The target is a DUF3261 domain-containing protein from Colwellia, possibly a single domain of it.

Target sequence: MSVKLMLAALVFMLCGCSSNSNVGVNQNNVNQVDIAEAVTLQLTAPPGSLVNQSKNQLLTITYQGKENQLLTQLELTEQGLNLVAVSPQGLPLFELVFVEGQALKQKKYVEFDMLPLPYIISDIQLVYWPLAALNAALTDAVITENENGKERIIKSDGNLIISIVKGTDSISYKHFQRGYQLTILPME

Starting minibinder sequence: MKFKPIPFTPEEVRRLARILERLLPALDSSNANFPEFRRLIREVIRVLRENEDPEAVTAHFAEIAAAQ

Here is the predicted structure of the unmutated complex.
């Protein structure tokens, strides 16, 4: 397999978890993402304090000893968010448009399927959204912060699933159940 | 790792150029100094802005993908 990206491996792991989604609901889990086994996040528009923010970020994804880097441009809007990703060499990879209440719009500039792109959006929200909004949107999990707000953890049934550490220079996101991590380097 | 670029429309070429132009200054900031990424991205912007022909753009991206 010439394309062995950590993102592709995440796809296979995440697909297994979807089996626990709401059975019998005919209308629209269009904005629910299975973020871990038996745990979902309802994607939401940015809270008003985040609206109109724009972020350029270098994402480094590490899984099974392999690194992949993405240069991303994130725009937060009143209704949702837009995300564009390019390789460090300038090759466009994908674009995501999230509008609350609508099916996620995905545009791929390359022919392989490396990642269910909804999981990138859920990771972004877990990093940036306030705890009250996240706890209202989580099913069967709780997110908490330490006193200074620099460390977030997500637990389900008392088990640590995700940790987020907002360091001086970068944000470290670790997914313990799926065995990957993201380093987010904000760029001006 | 190999990516196979999908053909572009002229509107997509213009949009990508604007996106890369907004990203370029961030690659030379106090917190993020990536001169080689900046050089490579500047070259892509040049190609996008000098070529209104989407086929030439797609060929350029195919070259980038093959070099990785």
């Amino acid at each position: 397999m010439s394309v062995k990206l950590m993102l592709a491996a995440l796809v296979f792991m995440l697909c297994g978890c979807s089996s626990n989604s709401n059975v019998g609901v005919n209308q629209n889990n269009v904005n629910q993402v299975d973020i871990a086994e038996a745990v979902t996040l309802q994607l939401t528009a940015p809270p008003g304090s985040l609206v109109n923010q724009s972020k350029n970020q270098l994402l480094t994804i590490t899984y099974q000893g392999k690194e992949n880097q993405l240069l991303t441009q994130l725009e937060l809007t009143e209704q949702g968010l837009n995300l564009v990703a390019v390789s460090p060499q300038g090759l466009p990879l994908f674009e995501l448009v999230f509008v609350e209440g609508q099916a996620l719009k995905q545009k791929k500039y390359v022919e392989f399927d490396m990642l269910p792109l909804p999981y990138i959006i859920s990771d972004i929200q877990l990093v940036y959204w306030p705890l009250a909004a996240l706890n209202a949107a989580l099913t069967d999990a709780v997110i908490t912060e330490n006193e200074n707000g620099k460390e977030r953890i997500i637990k389900s049934d008392g088990n640590l699933i995700i940790s987020i550490v907002k360091g001086t220079d970068s944000i470290s996101y670790k997914h313990f159940q799926r065995g990957y991590q993201l380093t987010i380097l904000p760029m001006e | 790792m190999k990516f196979k670029p999908i053909p572009f429309t002229p509107e997509e070429v213009r949009r990508l150029a604007r996106i890369l132009e907004r990203l370029l200054p961030a690659l030379d900031s106090s917190n993020a100094n990536f001169p080689e990424f900046r050089r490579l991205i500047r070259e892509v912007i040049r190609v996008l802005r000098e070529n209104e022909d989407p086929e030439a753009v797609t060929a350029h991206f195919a070259e980038i993908a093959a070099a990785q």

All structures and binding outcomes described here are computational predictions, not measurements.

## Variant 1: R15H

R15, in the binder's first helix, forms a salt bridge with target E95 and a hydrogen bond with Y109, while lying near the like-charged K107. With histidine here, computed binding is essentially unchanged, and the starting design remains the parent sequence. H15 retains only a hydrogen bond to E95. Relief of the repulsion from K107 may offset the lost interactions.

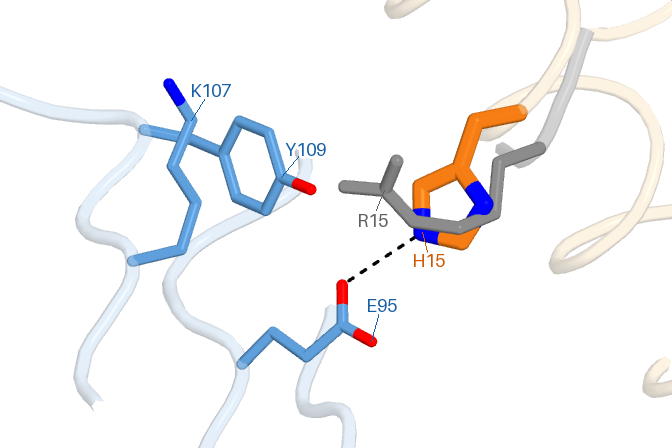
R15H beside target E95, K107 and Y109, with the old side chain in gray, the new one in orange and target residues in blue. Only one of the repeated predictions is pictured each time, with dashes for its possible hydrogen bonds; the discussion ignores those that don't recur across predictions.

## Variant 2: R15H/R22K

R15H is now paired with a substitution at R22, which hydrogen-bonds to target Q73 from further along the same helix. The variant scores level with the parent sequence and is not retained. H15 again bonds to E95, while K22 rests against Q73 and forms a salt bridge with target E75, apparently an even exchange of polar contacts.

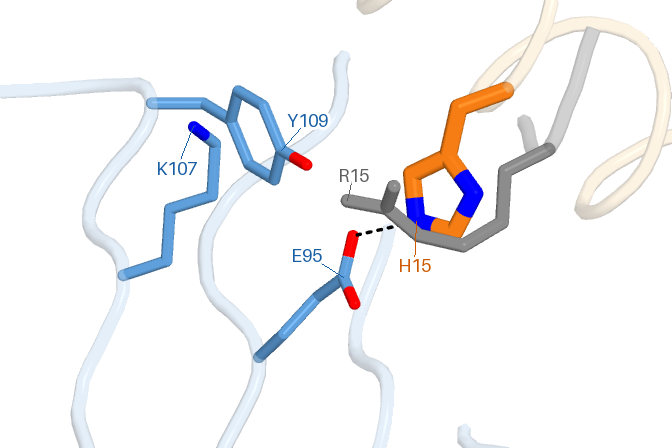
R15H with target E95, K107 and Y109.

## Variant 3: F3V/R15Q

F3, in the binder's N-terminal loop, lies against target L91, L93, V110 and F112, and R15 pairs with E95. Replacing both is predicted to be very harmful. V3 reaches only V110, and Q15 has no stable partner. Valine is probably too small to cover this hydrophobic patch, although the loss of the E95 interaction could also contribute.

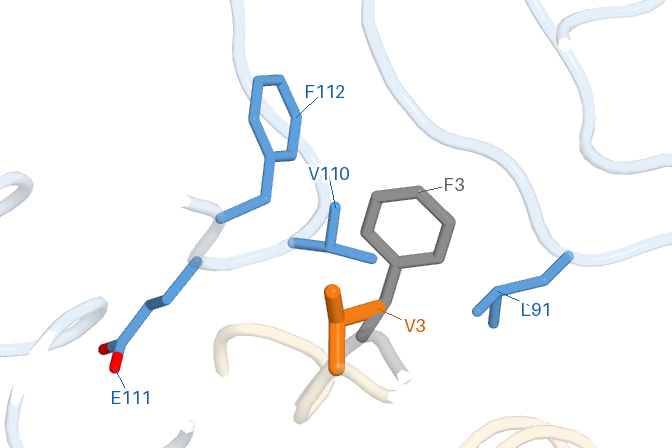
F3V with target L91, V110, E111 and F112, the old binder superimposed on the new pose.

## Variant 4: F61Y

F61, in the binder's third helix, contacts target L91 and P92. The tyrosine variant ranks lower than the parent sequence. Y61 touches the same residues, so the contacts do not explain the decline, though a hydroxyl may be unfavorable in these nonpolar surroundings.

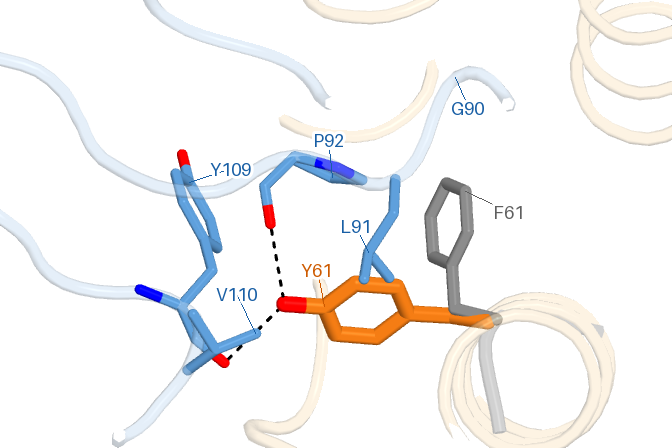
F61Y with target G90, L91, P92, Y109 and V110.

## Variant 5: E12N/I41V

E12, in the first helix, forms a salt bridge with target K107, while I41, in the second, only grazes target L71 and the S87–G90 loop. Computed binding goes down when both are shortened. N12 still touches K107 but lacks the charge pairing, and V41 makes no persistent contact. Binder L20 also separates from target V86, suggesting a shift in packing that cannot be assigned to either substitution.

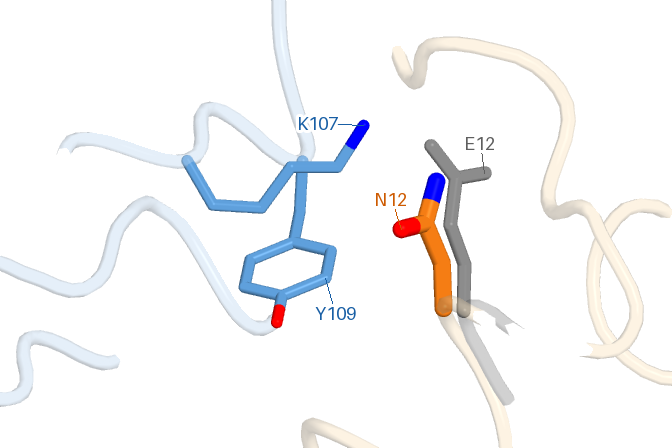
E12N with target K107 and Y109, the old binder overlaid on the new pose.

## Variant 6: A32L

A32 lies in the loop between the first two helices and has no stable contact with the target. Leucine at this position scores far below the parent sequence, even though it gains a contact with target L185. The cause is unclear, but the larger side chain may crowd a region where binder F34 already lies against L185.

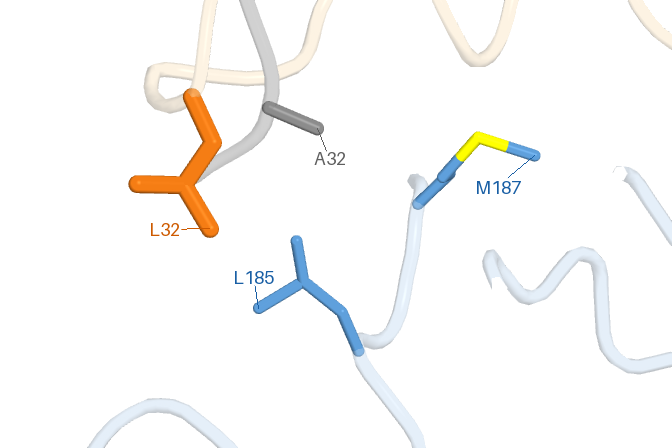
A32L with target L185 and M187.

## Variant 7: L23H/S29N

L23, in the first helix, lightly touches a target surface that includes N56, L71 and Q73, and S29, in the following loop, has no steady partner. Together the substitutions are predicted to be harmless, but bring no gain and are set aside. H23 contacts target Q73 and E75, and N29 brushes M187 and E188. These additions may be balanced by losses nearby, as binder L20 leaves V86 and A26 leaves N56 and M187.

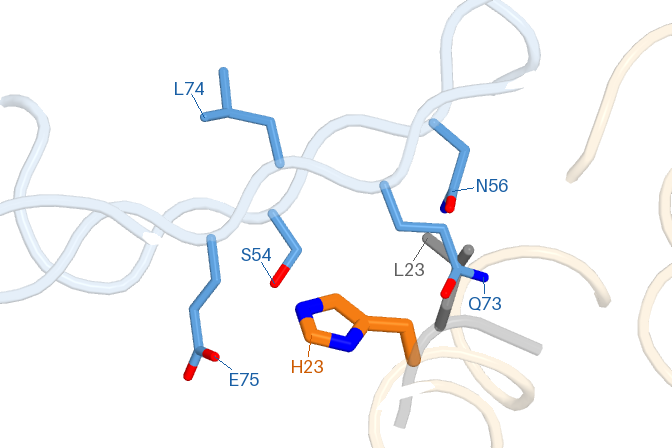
L23H with target S54, N56, Q73, L74 and E75, the old binder superimposed on the new pose.

## Variant 8: I41L

I41, with its faint contacts to target L71 and the S87–G90 loop, is replaced by its isomer. Computed binding falls sharply. L41 has no lasting target contact and, as in the variant containing I41V, binder L20 and A26 part from target V86 and M187. The precise shape of isoleucine may therefore help position the helices, even though it barely meets the target itself.

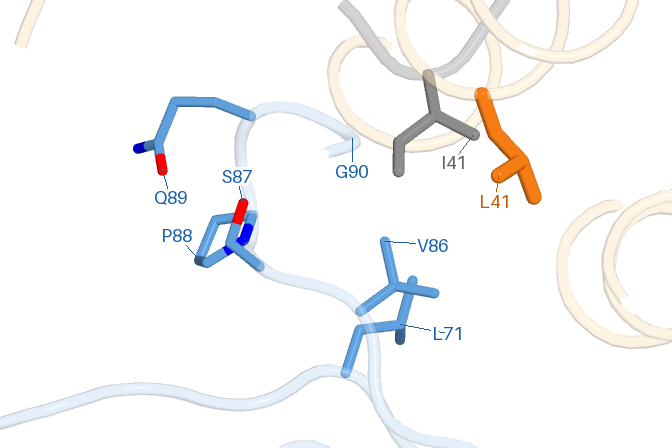
I41L with target L71, V86, S87, P88, Q89 and G90.

## Variant 9: F34V/F61H

This variant replaces both F34, which lies against target L58, L185 and M187, and F61, which contacts L91 and P92. It ranks far lower than the parent sequence. V34 loses hold of the target, whereas H61 keeps its partners, reaches Y109 and hydrogen-bonds to the P92 backbone. Uncovering the hydrophobic patch at position 34 is a plausible cause, but a polar ring at position 61 may carry its own cost.

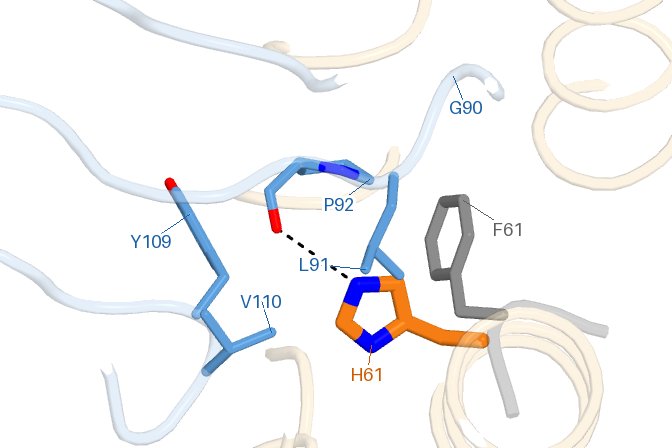
F61H with target G90, L91, P92, Y109 and V110.

## Variant 10: V44Q

V44, in the second helix, rests on target G90. The glutamine variant scores above the starting design and becomes the parent sequence. Q44 keeps the G90 contact and adds a hydrogen bond to the backbone of target Q89, probably because its longer, polar side chain can satisfy a group that valine cannot.

The binder's N-terminal loop also changes register. K2 takes over the backbone hydrogen bond to target E111, K4 now pairs with the Y109 backbone, and F3 moves off L93 and F112.

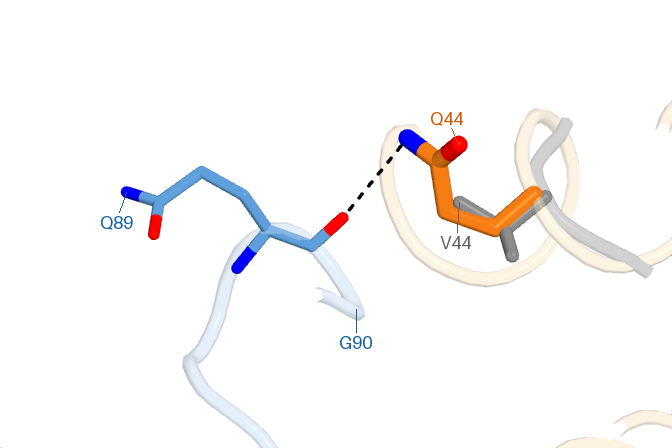
V44Q with target Q89 and G90.

## Variant 11: L23Q/A32G

In the new parent sequence, L23 contacts target N56 and A32 contacts M187. Changing both is expected to hurt binding. Q23 lies against target L71 and Q73 and bonds to the L71 backbone, but G32 loses its contact, and the N-terminal loop slips back toward its earlier register. Glycine may loosen the loop around position 32, although its effect cannot be separated from that of L23Q.

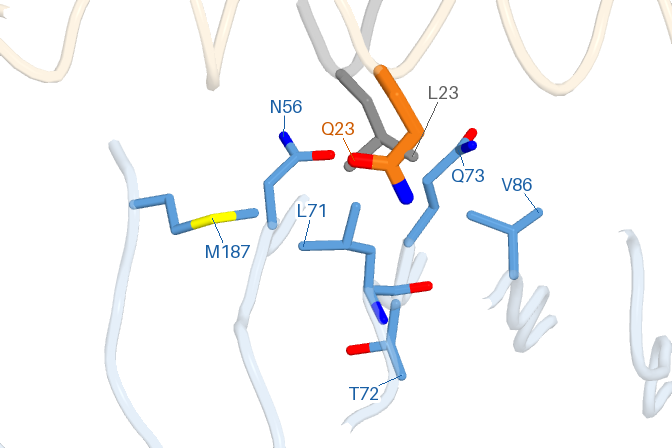
L23Q with target N56, L71, T72, Q73, V86 and M187.

## Variant 12: E12Q/L40A

E12 supplies the salt bridge to target K107, and L40, in the second helix, lies against target Q89. The double substitution ranks alongside the parent sequence, which is kept. Q12 barely reaches K107, while A40 still contacts Q89. Unless the effects cancel, neither the salt bridge nor the bulk of leucine appears essential.

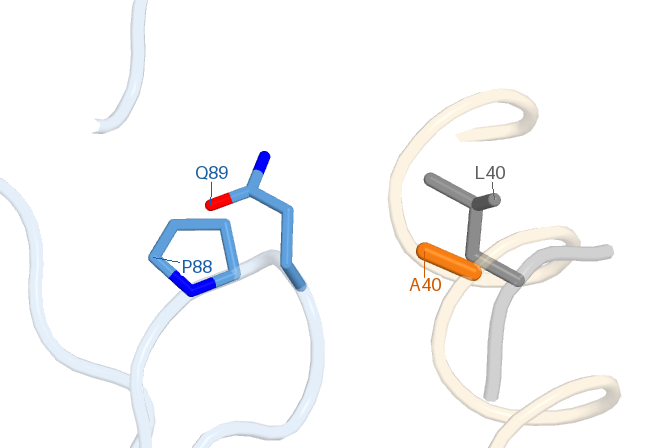
L40A with target P88 and Q89.

## Variant 13: F34I

F34, which covers target L58, L185 and M187, is here replaced on its own. The substitution is predicted to be harmful. I34 makes no stable contact with the target, and the N-terminal loop again reverts in register. Hydrophobicity alone seems insufficient, presumably because a short, branched side chain lacks the reach and flat face of the aromatic ring.

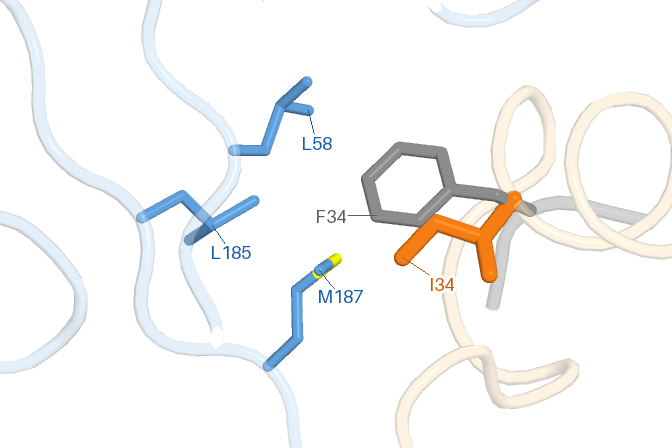
F34I with target L58, L185 and M187.

## Variant 14: A26L/F34K

A26, late in the first helix, contacts target N56 and M187, next to the patch occupied by F34. With leucine and lysine at these positions, the design scores below the parent sequence. L26 keeps the alanine's partners and adds target E188, but K34 finds none, and binder L27 loses M187. The result is consistent with a need for the ring at position 34 and leaves the effect of A26L unresolved.

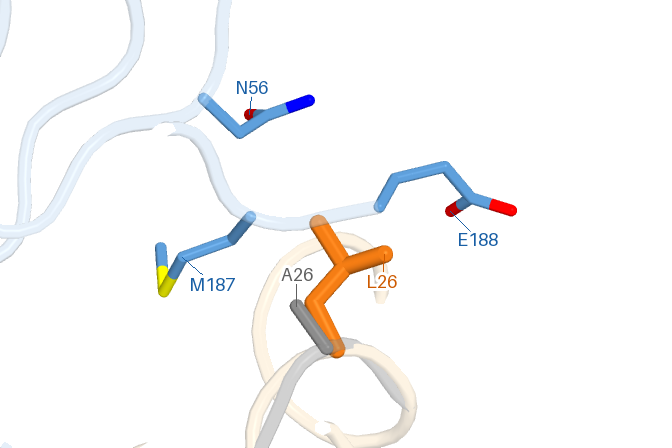
A26L with target N56, M187 and E188, the old binder overlaid on the new pose.

## Variant 15: K4G/L40S

K4 lies along target K108, Y109 and V110 and shares a backbone hydrogen bond with Y109, while L40 contacts Q89. Computed binding goes up with the smaller residues, and this variant becomes the parent sequence. G4 preserves the backbone bond, S40 still touches Q89, and binder I6 gains target K108, although K2 loses its bond to E111. Removing a positive charge near K108 may help, as may placing a small polar residue beside Q89, but neither substitution is tested alone.

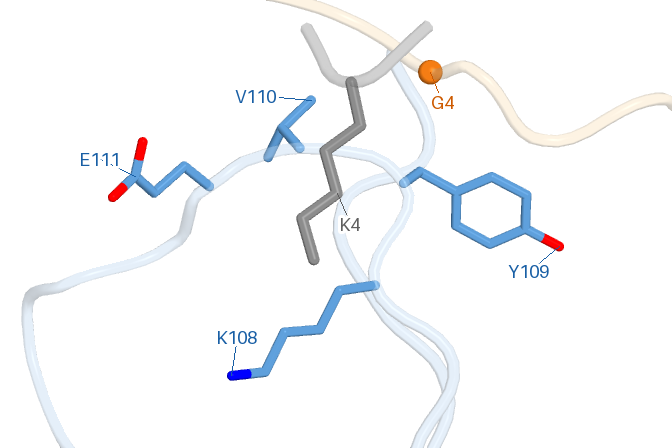
K4G with target K108, Y109, V110 and E111.

## The resulting design

The best design overall carries K4G/L40S/V44Q. It ranks higher than the starting design, and its interface is predicted with confidence.

Final sequence: MKFGPIPFTPEEVRRLARILERLLPALDSSNANFPEFRRSIREQIRVLRENEDPEAVTAHFAEIAAAQ

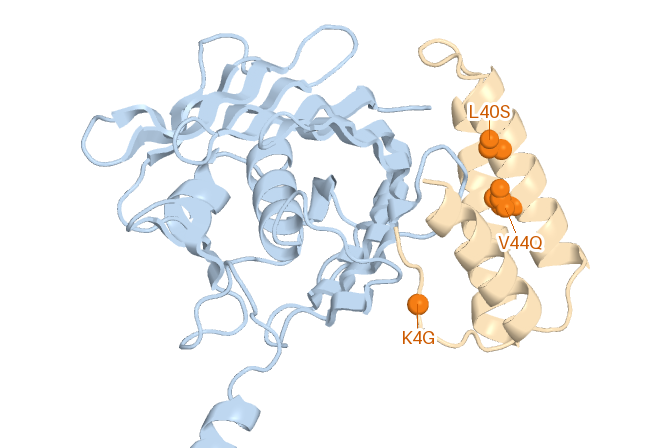
The final complex, with the target in pale blue, the binder in pale orange and side chains that differ from the start as orange spheres.

The predictions favor a binder that covers the target's separate hydrophobic patches with phenylalanine: F34 on L58 and L185, F61 on L91 and P92, and, on less direct evidence, F3 around L91 and V110. Between them, the binder's first helix lays L16, I19, L20 and L27 across target P92, V84, V86 and L71. The target's loop at Q89 and G90 suits glutamine at binder position 44, where it can bond to the backbone, and accepts a small residue at position 40. Beside target Y109, binder position 4 appears to need only its backbone.

The charged contacts seem more forgiving, since glutamine at binder position 12, histidine at 15 and lysine at 22 all occur in variants with unchanged predicted binding. The changes to avoid are replacing the ring at position 34, adding a hydroxyl at 61, introducing bulk at 32 and reshaping I41, even when the new side chain is chemically similar or adds a contact.